Researcher: The target is a bacterial bifunctional deaminase-reductase C-terminal domain-containing protein.

Target sequence: MRKVVLSMFVSLDGYIEGPGGEFIGPEWSADLDAWTDKMIERFDTLLYGRTAWQSMAEFWPAAEGNPEVGPAQQSVARFMNGSRKIVFSRSLQNARAWANSSLATAGIVETVAAERGKPGKDMVIFAGAKFAQTALRAGVVDEIWLLTIPMLFGGGTRLLDGGYQRQKLKLLEARAMDTGAVLTRYEKA

Starting minibinder: MTEEERFKKMVEIFERNYSEALEFVGPLGVKDNPEEMERAARIFFSDKKNKEKIERLVDEEEEE

Modelled complex:
Amino acid sequence: MRKVVLSMFVSLDGYIEGPGGEFIGPEWSADLDAWTDKMIERFDTLLYGRTAWQSMAEFWPAAEGNPEVGPAQQSVARFMNGSRKIVFSRSLQNARAWANSSLATAGIVETVAAERGKPGKDMVIFAGAKFAQTALRAGVVDEIWLLTIPMLFGGGTRLLDGGYQRQKLKLLEARAMDTGAVLTRYEKA
Amino acid sequence: MTEEERFKKMVEIFERNYSEALEFVGPLGVKDNPEEMERAARIFFSDKKNKEKIERLVDEEEEE
């Protein structure tokens, strides 16, 4: 059965964006290249809210085939552009701006339930704090992957803003990266 | 404003408005690396429609 994975970079103090909405990612390394390659192999479907979908729809088509983009990032660009994308938005008229995208015709619970009945690889959410929080509250997330950046952001947008149902988790993996970032993967217990 | 100043402003506006897209440029960590942020911005600006959008935002801020 196809799983829904939430995969986020997060600061040690729980933020996914800094105070001005800035993205502050982990330090680059070969360990992160290898991690990204595994992520690309596992998923074939991206789940989005409107805001993250729109910004990525403008960036990733410009990246594929761009001479400024190295081989590793070309693999990411091909994955982002080539994967199915399901967009949850009440305000978008259509999803034609980015290849392989469709608007969800139902809420996330019903849509995910329908997708689980189809053949395919797993589904991933890796952008949009509000959308990620909505998916967590809806109970559709099967695994939580956090790459904890060894940094205090001191403010910004929290991944986990409170109000979640208490839920025991089972550890699947804990692994230190060569830069001091720590990957943790959990599933529902 | 000079061309250099304008370009720096364009990169700043790109960063403010597209941070979620940058979360998944993968391993780049672009906000902690000014050279990588500038590179991500140049990738974005290579699309004429994208570049014009950012230029309009620069012009709007300068009018205020």

Modeller: All structures and outcomes here come from computation, not from experiment.

Researcher: Binder Phe24, in the loop, touches target Phe126, and Arg42 in helix 2 pairs with target Glu68. Would dropping Phe24 to Ala with Arg42 to Lys mean missing a better binder?

Modeller: No, predicted binding is about the same, so the start remains the working design. Ala24 still reaches target Phe126, and the lost salt bridge seems to matter little here.

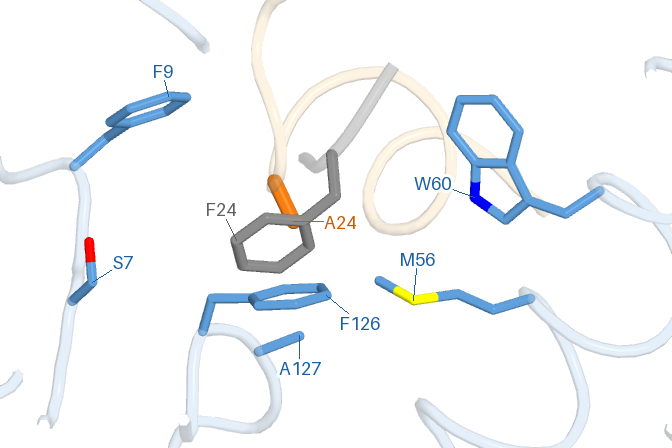
Phe24 to Ala, old side chain gray and new orange, with target Phe9 and Phe126 in blue. The close-ups each come from a single predicted structure, whose polar contacts are dashed; only those that persist from model to model count as bonds in the text.

Researcher: Binder Glu20 in helix 1 meets target Ala52, and loop Pro27 meets target Trp28. Do Glu20 to Asp and Pro27 to Ala leave affinity intact?

Modeller: Predicted affinity actually rises greatly, and both carry forward. Those contacts persist, Ala27 adds target Val76, and binder Ser19 hydrogen-bonds to target Glu17. A shorter acid and freer loop may seat better, though neither mutation is isolated.

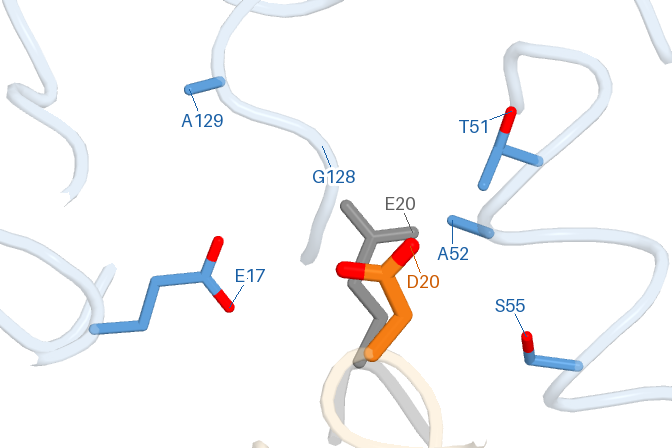
Glu20 to Asp, near target Glu17 and Ala52.

Researcher: In the loop, Ala27 touches target Trp28 and Val76, while Gly29 grazes target Gln73. Is the binder worse after Ala27 to Met and Gly29 to Tyr?

Modeller: Yes, far worse in the prediction. Met27 shifts to target Phe59 and Trp60, and Tyr29 gains nothing, suggesting the bulk displaces the loop.

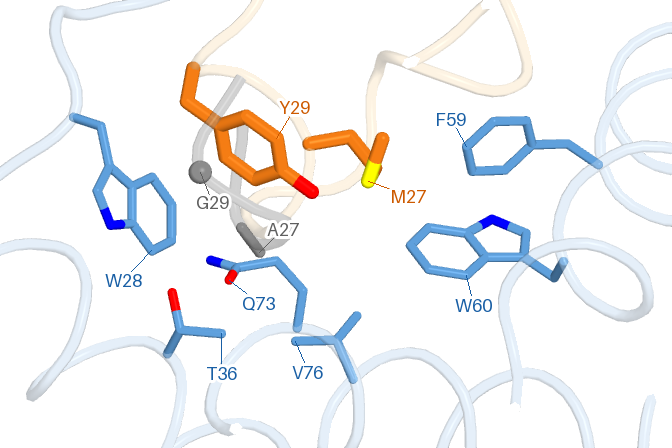
Ala27 to Met and Gly29 to Tyr, with target Trp28, Trp60 and Gln73.

Researcher: Binder Ala21 in helix 1 nestles against target Ser55, Met56 and Phe59. In helix 2, Arg39 hydrogen-bonds to target Glu68 and Ala40 skims target Phe59. How does Ala21 to Met, Arg39 to Lys and Ala40 to Ile rank?

Modeller: Far below the working design in predicted binding. The hydrogen bond disappears, and Ile40 meets target Phe59 while binder Phe14 loses it, possibly through crowding.

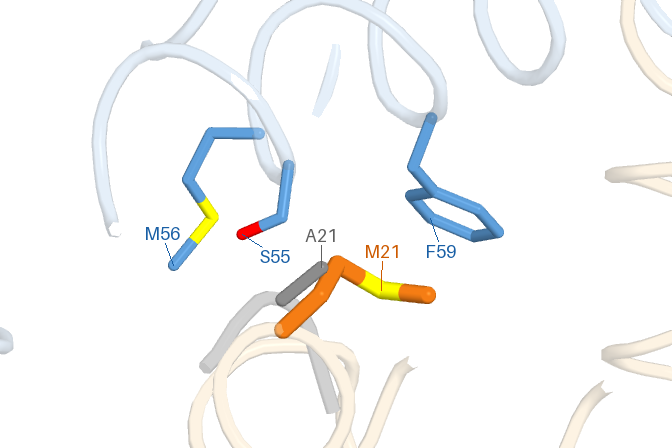
Ala21 to Met, with target Ser55, Met56 and Phe59.

Researcher: Binder Glu23 in helix 1 lies near target Glu17; loop Val25 touches target Phe59, and Phe44 in helix 2 touches target Glu58 and Phe59. Would skipping Glu23 to Lys, Val25 to Phe and Phe44 to Leu forfeit a better binder?

Modeller: Yes, this mutant is predicted to bind better and becomes the working design. Lys23 meets target Phe9, Phe25 adds target Trp60, Val69 and Gln73, and Leu44 keeps the old contacts. Less charge repulsion and fuller packing may both contribute.

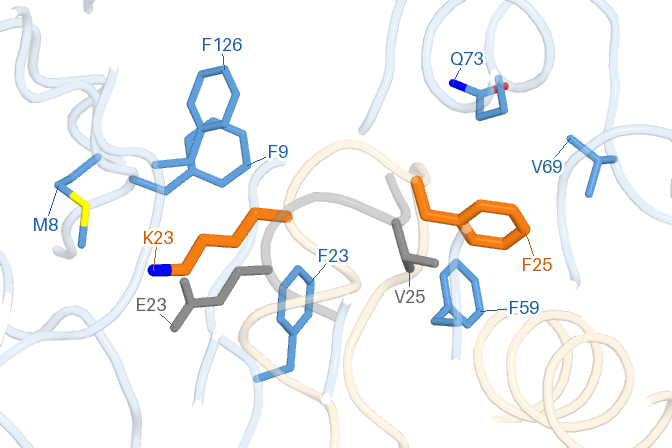
Glu23 to Lys and Val25 to Phe, with target Phe9, Phe59 and Val69.

Researcher: Beside that new Phe25, binder Gly26 brushes target Trp28. Does affinity survive Phe25 to Val and Gly26 to Ala?

Modeller: No, predicted affinity drops. Ala26 gains target Phe23, but Val25 cannot reach target Val69 and Gln73, a likely cost.

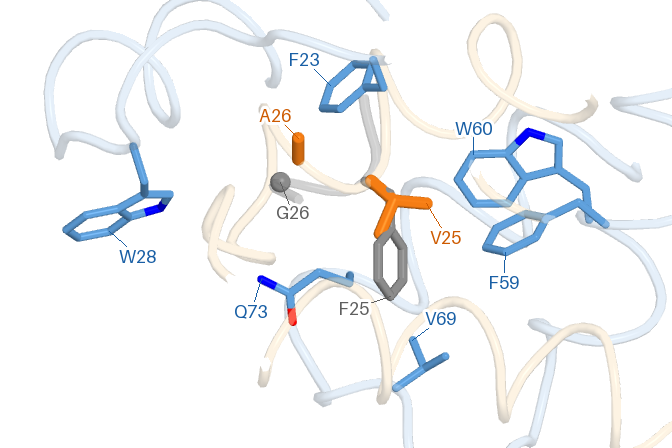
Phe25 to Val and Gly26 to Ala, with target Phe23, Val69 and Gln73.

Researcher: Binder Phe24 now sits among target Phe9, Trp35, Met39, Met80 and Phe126. Lys23 touches target Phe9, and Leu44 target Glu58 and Phe59. Is binding worse with Lys23 to Ile, Phe24 to Thr and Leu44 to Met?

Modeller: Yes, it is predicted to weaken. Ile23 and Met44 retain those partners, but Thr24 moves to target Met56 and Trp60. Its hydrogen bond to the latter probably cannot repay the vacated hydrophobic pocket.

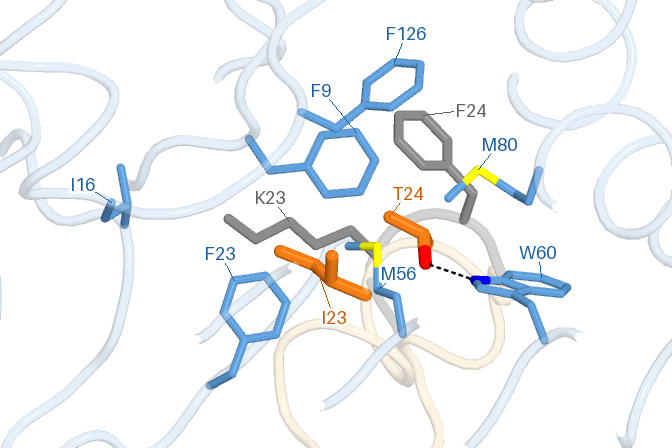
Phe24 to Thr and Lys23 to Ile, with target Phe9, Trp60 and Phe126.

Researcher: Binder Tyr18 in helix 1 hydrogen-bonds to target Glu58, and Ile43 in helix 2 rests on target Phe59, Ala62, Ala63, Glu68 and Val69. Where does Tyr18 to Leu with Ile43 to Trp rank?

Modeller: Far below the working design, with no reliable complex predicted. Leucine cannot make that bond, and tryptophan may be too large.

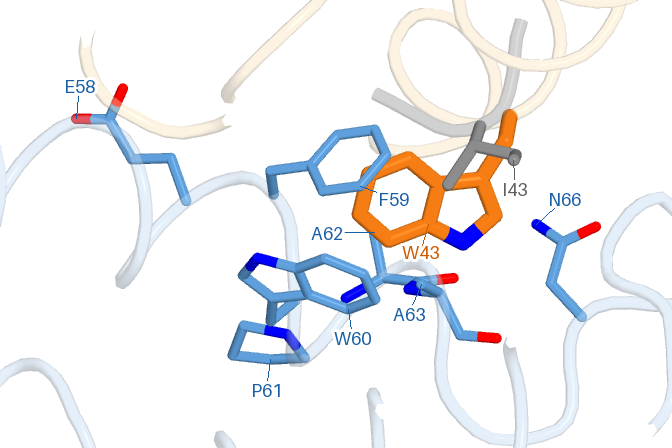
Ile43 to Trp, overlaid on the earlier pose, with target Phe59, Ala62 and Ala63.

Researcher: Binder loop residues Leu28 and Gly29 graze target Phe23, and Leu44 lies against target Glu58 and Phe59. Would I miss an improvement by dropping Leu28 to Lys, Gly29 to Ile and Leu44 to Tyr?

Modeller: No, predicted binding declines sharply. Lys28 reaches target Glu27, Ile29 target Met151, and Tyr44 hydrogen-bonds to target Glu58. Binder Phe25 loses target Val69, but the contacts hardly explain so large a fall.

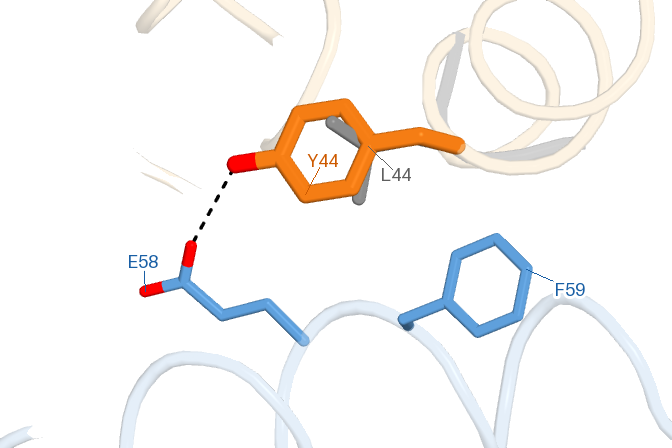
Leu44 to Tyr, with target Glu58 and Phe59.

Researcher: Binder Asp20 touches target Ala52 and Ala127, Lys23 target Phe9, and Arg42 target Glu68. Is affinity intact after Asp20 to Ile, Lys23 to Val and Arg42 to Tyr?

Modeller: No, computed affinity falls steeply. Ile20 and Val23 both reach target Phe23, but binder Glu15 loses its hydrogen bond there, and the Arg42 salt bridge goes. Extra hydrophobic contact apparently does not compensate.

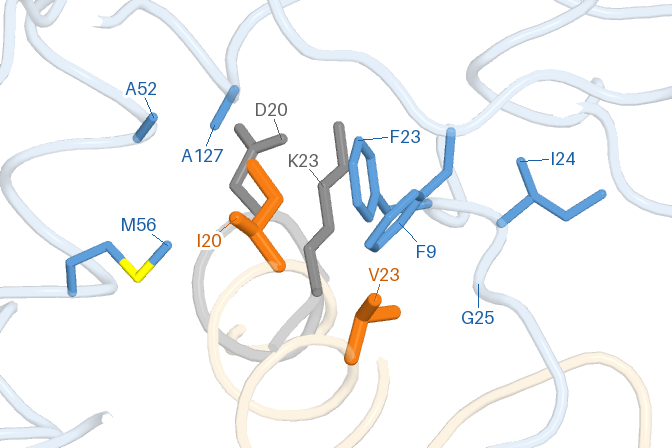
Lys23 to Val and Asp20 to Ile, with target Phe9, Phe23 and Ala52.

Researcher: Binder Phe14 in helix 1 shares target Phe59 with Leu44. Do Phe14 to Val and Leu44 to Trp make a worse binder?

Modeller: Yes, far worse by prediction, with no dependable binding arrangement. Shrinking one side chain and enlarging the other may spoil the fit around that ring.

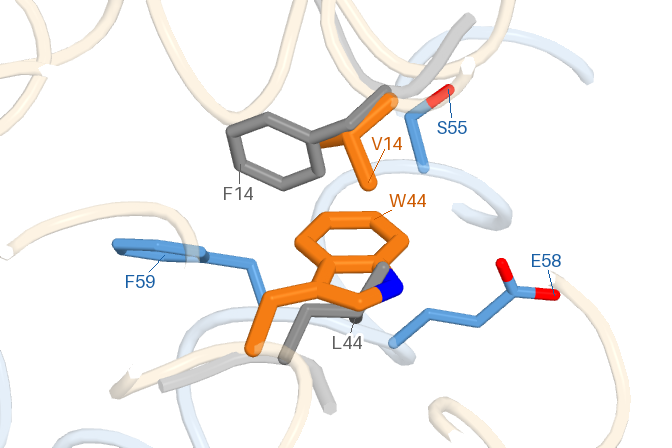
Leu44 to Trp and Phe14 to Val, with target Glu58 and Phe59.

Researcher: In helix 1, binder Ala21 touches target Ser55, Met56 and Phe59, its backbone bonding to target Trp60, and Leu22 touches target Phe23 and Phe59. Loop Lys31 pairs with target Glu22. How does Ala21 to Leu, Leu22 to Tyr and Lys31 to Asn rank?

Modeller: Far below the working design in modelled binding. Leu21 loses target Ser55 and Trp60, Tyr22 loses target Phe59, and Asn31 trades the salt bridge for target Gly25 and Pro26. Bulk may lever the helix away.

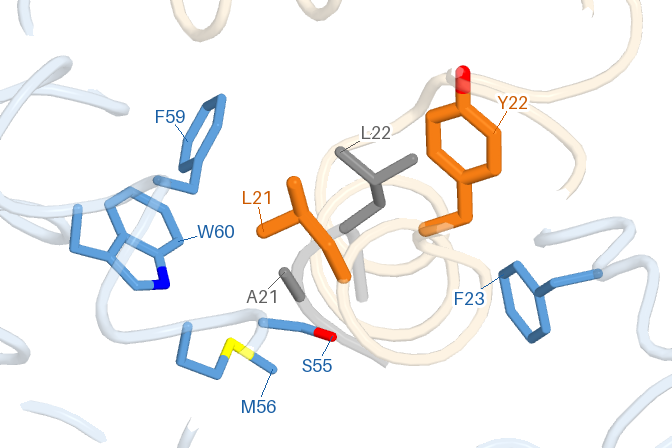
Ala21 to Leu and Leu22 to Tyr, with target Phe23, Ser55 and Phe59.

Researcher: Binder Phe14, Ala21 and Leu22 all contact target Phe59. Would omitting Phe14 to Arg, Ala21 to Leu and Leu22 to Val lose a better binder?

Modeller: No, expected binding is far poorer. The placement is uncertain, so disrupted packing around that ring is only an inference.

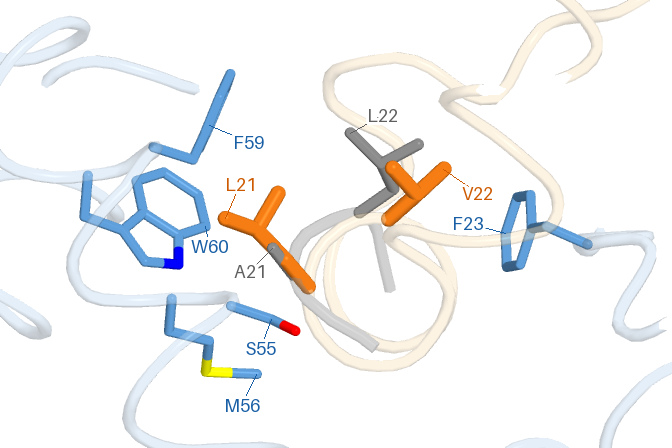
Ala21 to Leu and Leu22 to Val, with target Met56 and Phe59.

Researcher: Binder Arg16 in helix 1 skims target Gly20 and Gly21, Tyr18 bonds to target Glu58, and Gly26 brushes target Trp28. Do Arg16 to Asn, Tyr18 to Lys and Gly26 to Leu preserve affinity?

Modeller: No, predicted affinity drops greatly, and no convincing complex emerges. Losing the tyrosine's packing and hydrogen bond may contribute.

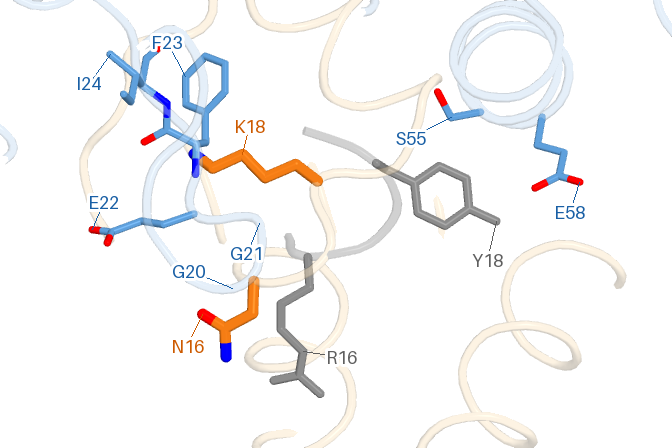
Tyr18 to Lys and Arg16 to Asn, overlaid on the earlier pose, with target Gly21 and Glu58.

Researcher: In helix 1, binder Phe14 touches target Phe59 and Ser19 target Phe23; loop Asp32 has no lasting partner. Is binding worse after Phe14 to Leu, Ser19 to Asn and Asp32 to Phe?

Modeller: Yes, predicted binding is much worse, without trustworthy contacts to explain it. Each mutant replacing Phe14 fares badly, though none changes it alone.

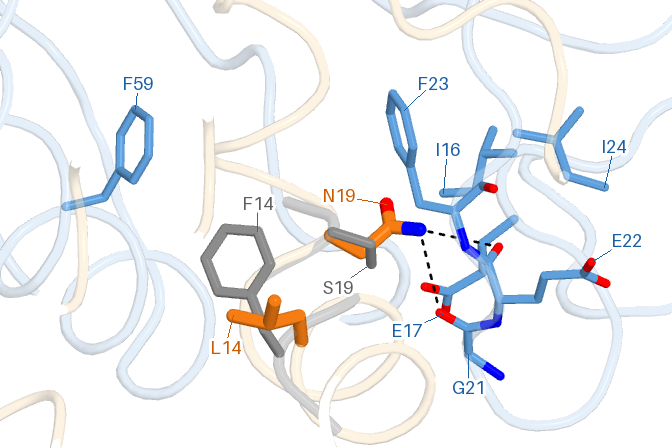
Ser19 to Asn and Phe14 to Leu, with target Phe23 and Phe59.

Researcher: Binder Asp20 touches target Ala52 and Ala127, Phe24 fills the hydrophobic pocket, and Ser46 in helix 2 hydrogen-bonds to target Asn66. Where does Asp20 to Ile, Phe24 to Gln and Ser46 to Thr rank?

Modeller: Far below the working design, and the prediction cannot place it reliably. Polar glutamine plausibly suits that pocket poorly.

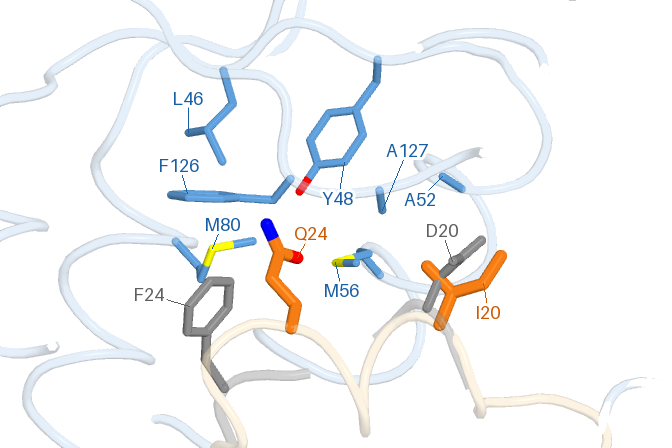
Phe24 to Gln and Asp20 to Ile, with target Ala52, Met80 and Phe126.

Researcher: Binder Phe25 spans target Phe59, Trp60, Val69 and Gln73, while Gly26 grazes target Trp28. Would discarding Phe25 to Val with Gly26 to Arg cost me a better binder?

Modeller: No, predicted binding declines greatly. Val25 again loses target Val69 and Gln73, and Arg26 makes only glancing contact. The earlier Val25 mutant with Ala26 suffers less, suggesting arginine fits this position less well.

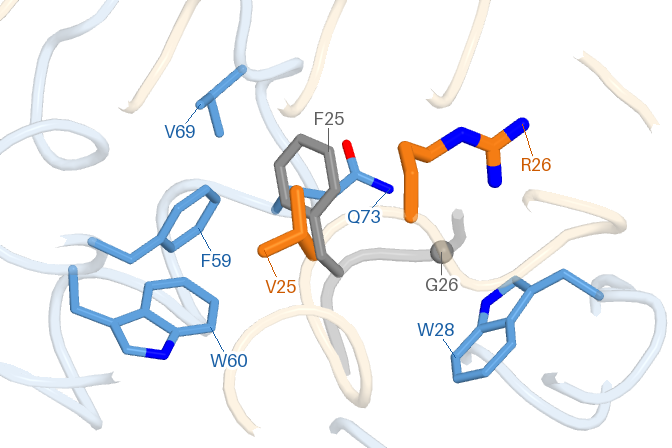
Phe25 to Val and Gly26 to Arg, with target Trp28, Val69 and Gln73.

Researcher: Binder Gly26 skims target Trp28, Leu28 skims target Phe23 and Pro26, and Ile43 covers the patch around target Ala62. Is affinity intact with Gly26 to Ala, Leu28 to Gly and Ile43 to Val?

Modeller: Predicted affinity actually increases, and all three are kept. Ala26 touches target Phe23 and makes a backbone hydrogen bond to target Trp28. Val43 retains most of its patch, and binder Ala40 settles on target Phe59. Loop and helix may both fit more closely.

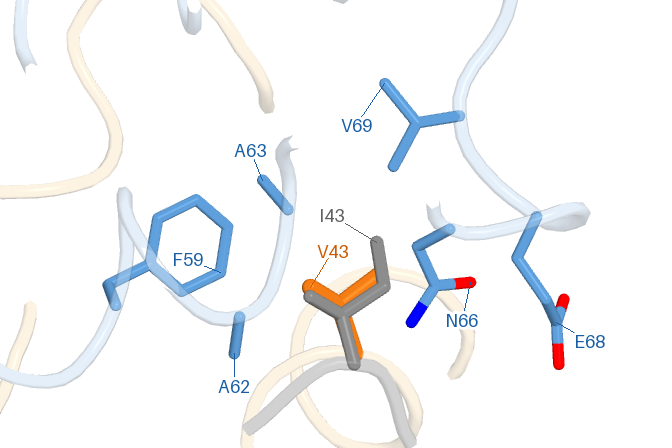
Ile43 to Val, with target Phe59, Ala62, Ala63 and Val69.

Researcher: Which design is best overall?

Modeller: That mutant, predicted to bind far better than the start. It carries Glu20 to Asp, Glu23 to Lys, Val25 to Phe, Gly26 to Ala, Pro27 to Ala, Leu28 to Gly, Ile43 to Val and Phe44 to Leu.

Final sequence: MTEEERFKKMVEIFERNYSDALKFFAAGGVKDNPEEMERAARVLFSDKKNKEKIERLVDEEEEE

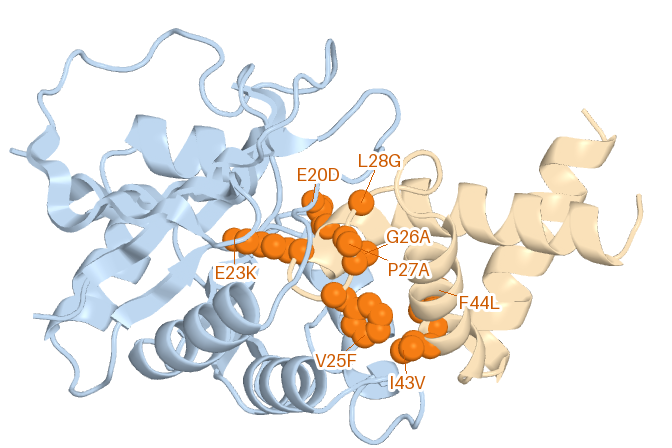
The final complex, target pale blue and binder pale orange, with side chains changed from the start as orange spheres.

Researcher: What does this target want from a binder?

Modeller: The predictions favor surrounding target Phe59 with hydrophobic binder residues: aromatic Phe14 and Phe25, small Ala21, and moderately sized Leu22, Val43 and Leu44. Binder Phe24 seems dispensable initially but valuable once it occupies the pocket by target Phe9 and Met80. They also favor Asp20, Lys23 and small residues at binder positions 26 to 28, with Tyr18 and Arg39 hydrogen-bonding to target Glu58 and Glu68.

Because the mutations come in groups, single-position preferences remain inferences. Still, the predictions argue against bulk at binder positions 21, 26, 27 and 29, tryptophan at 43 or 44, and giving up the rings at 14, 18, 24 and 25 in the improved design.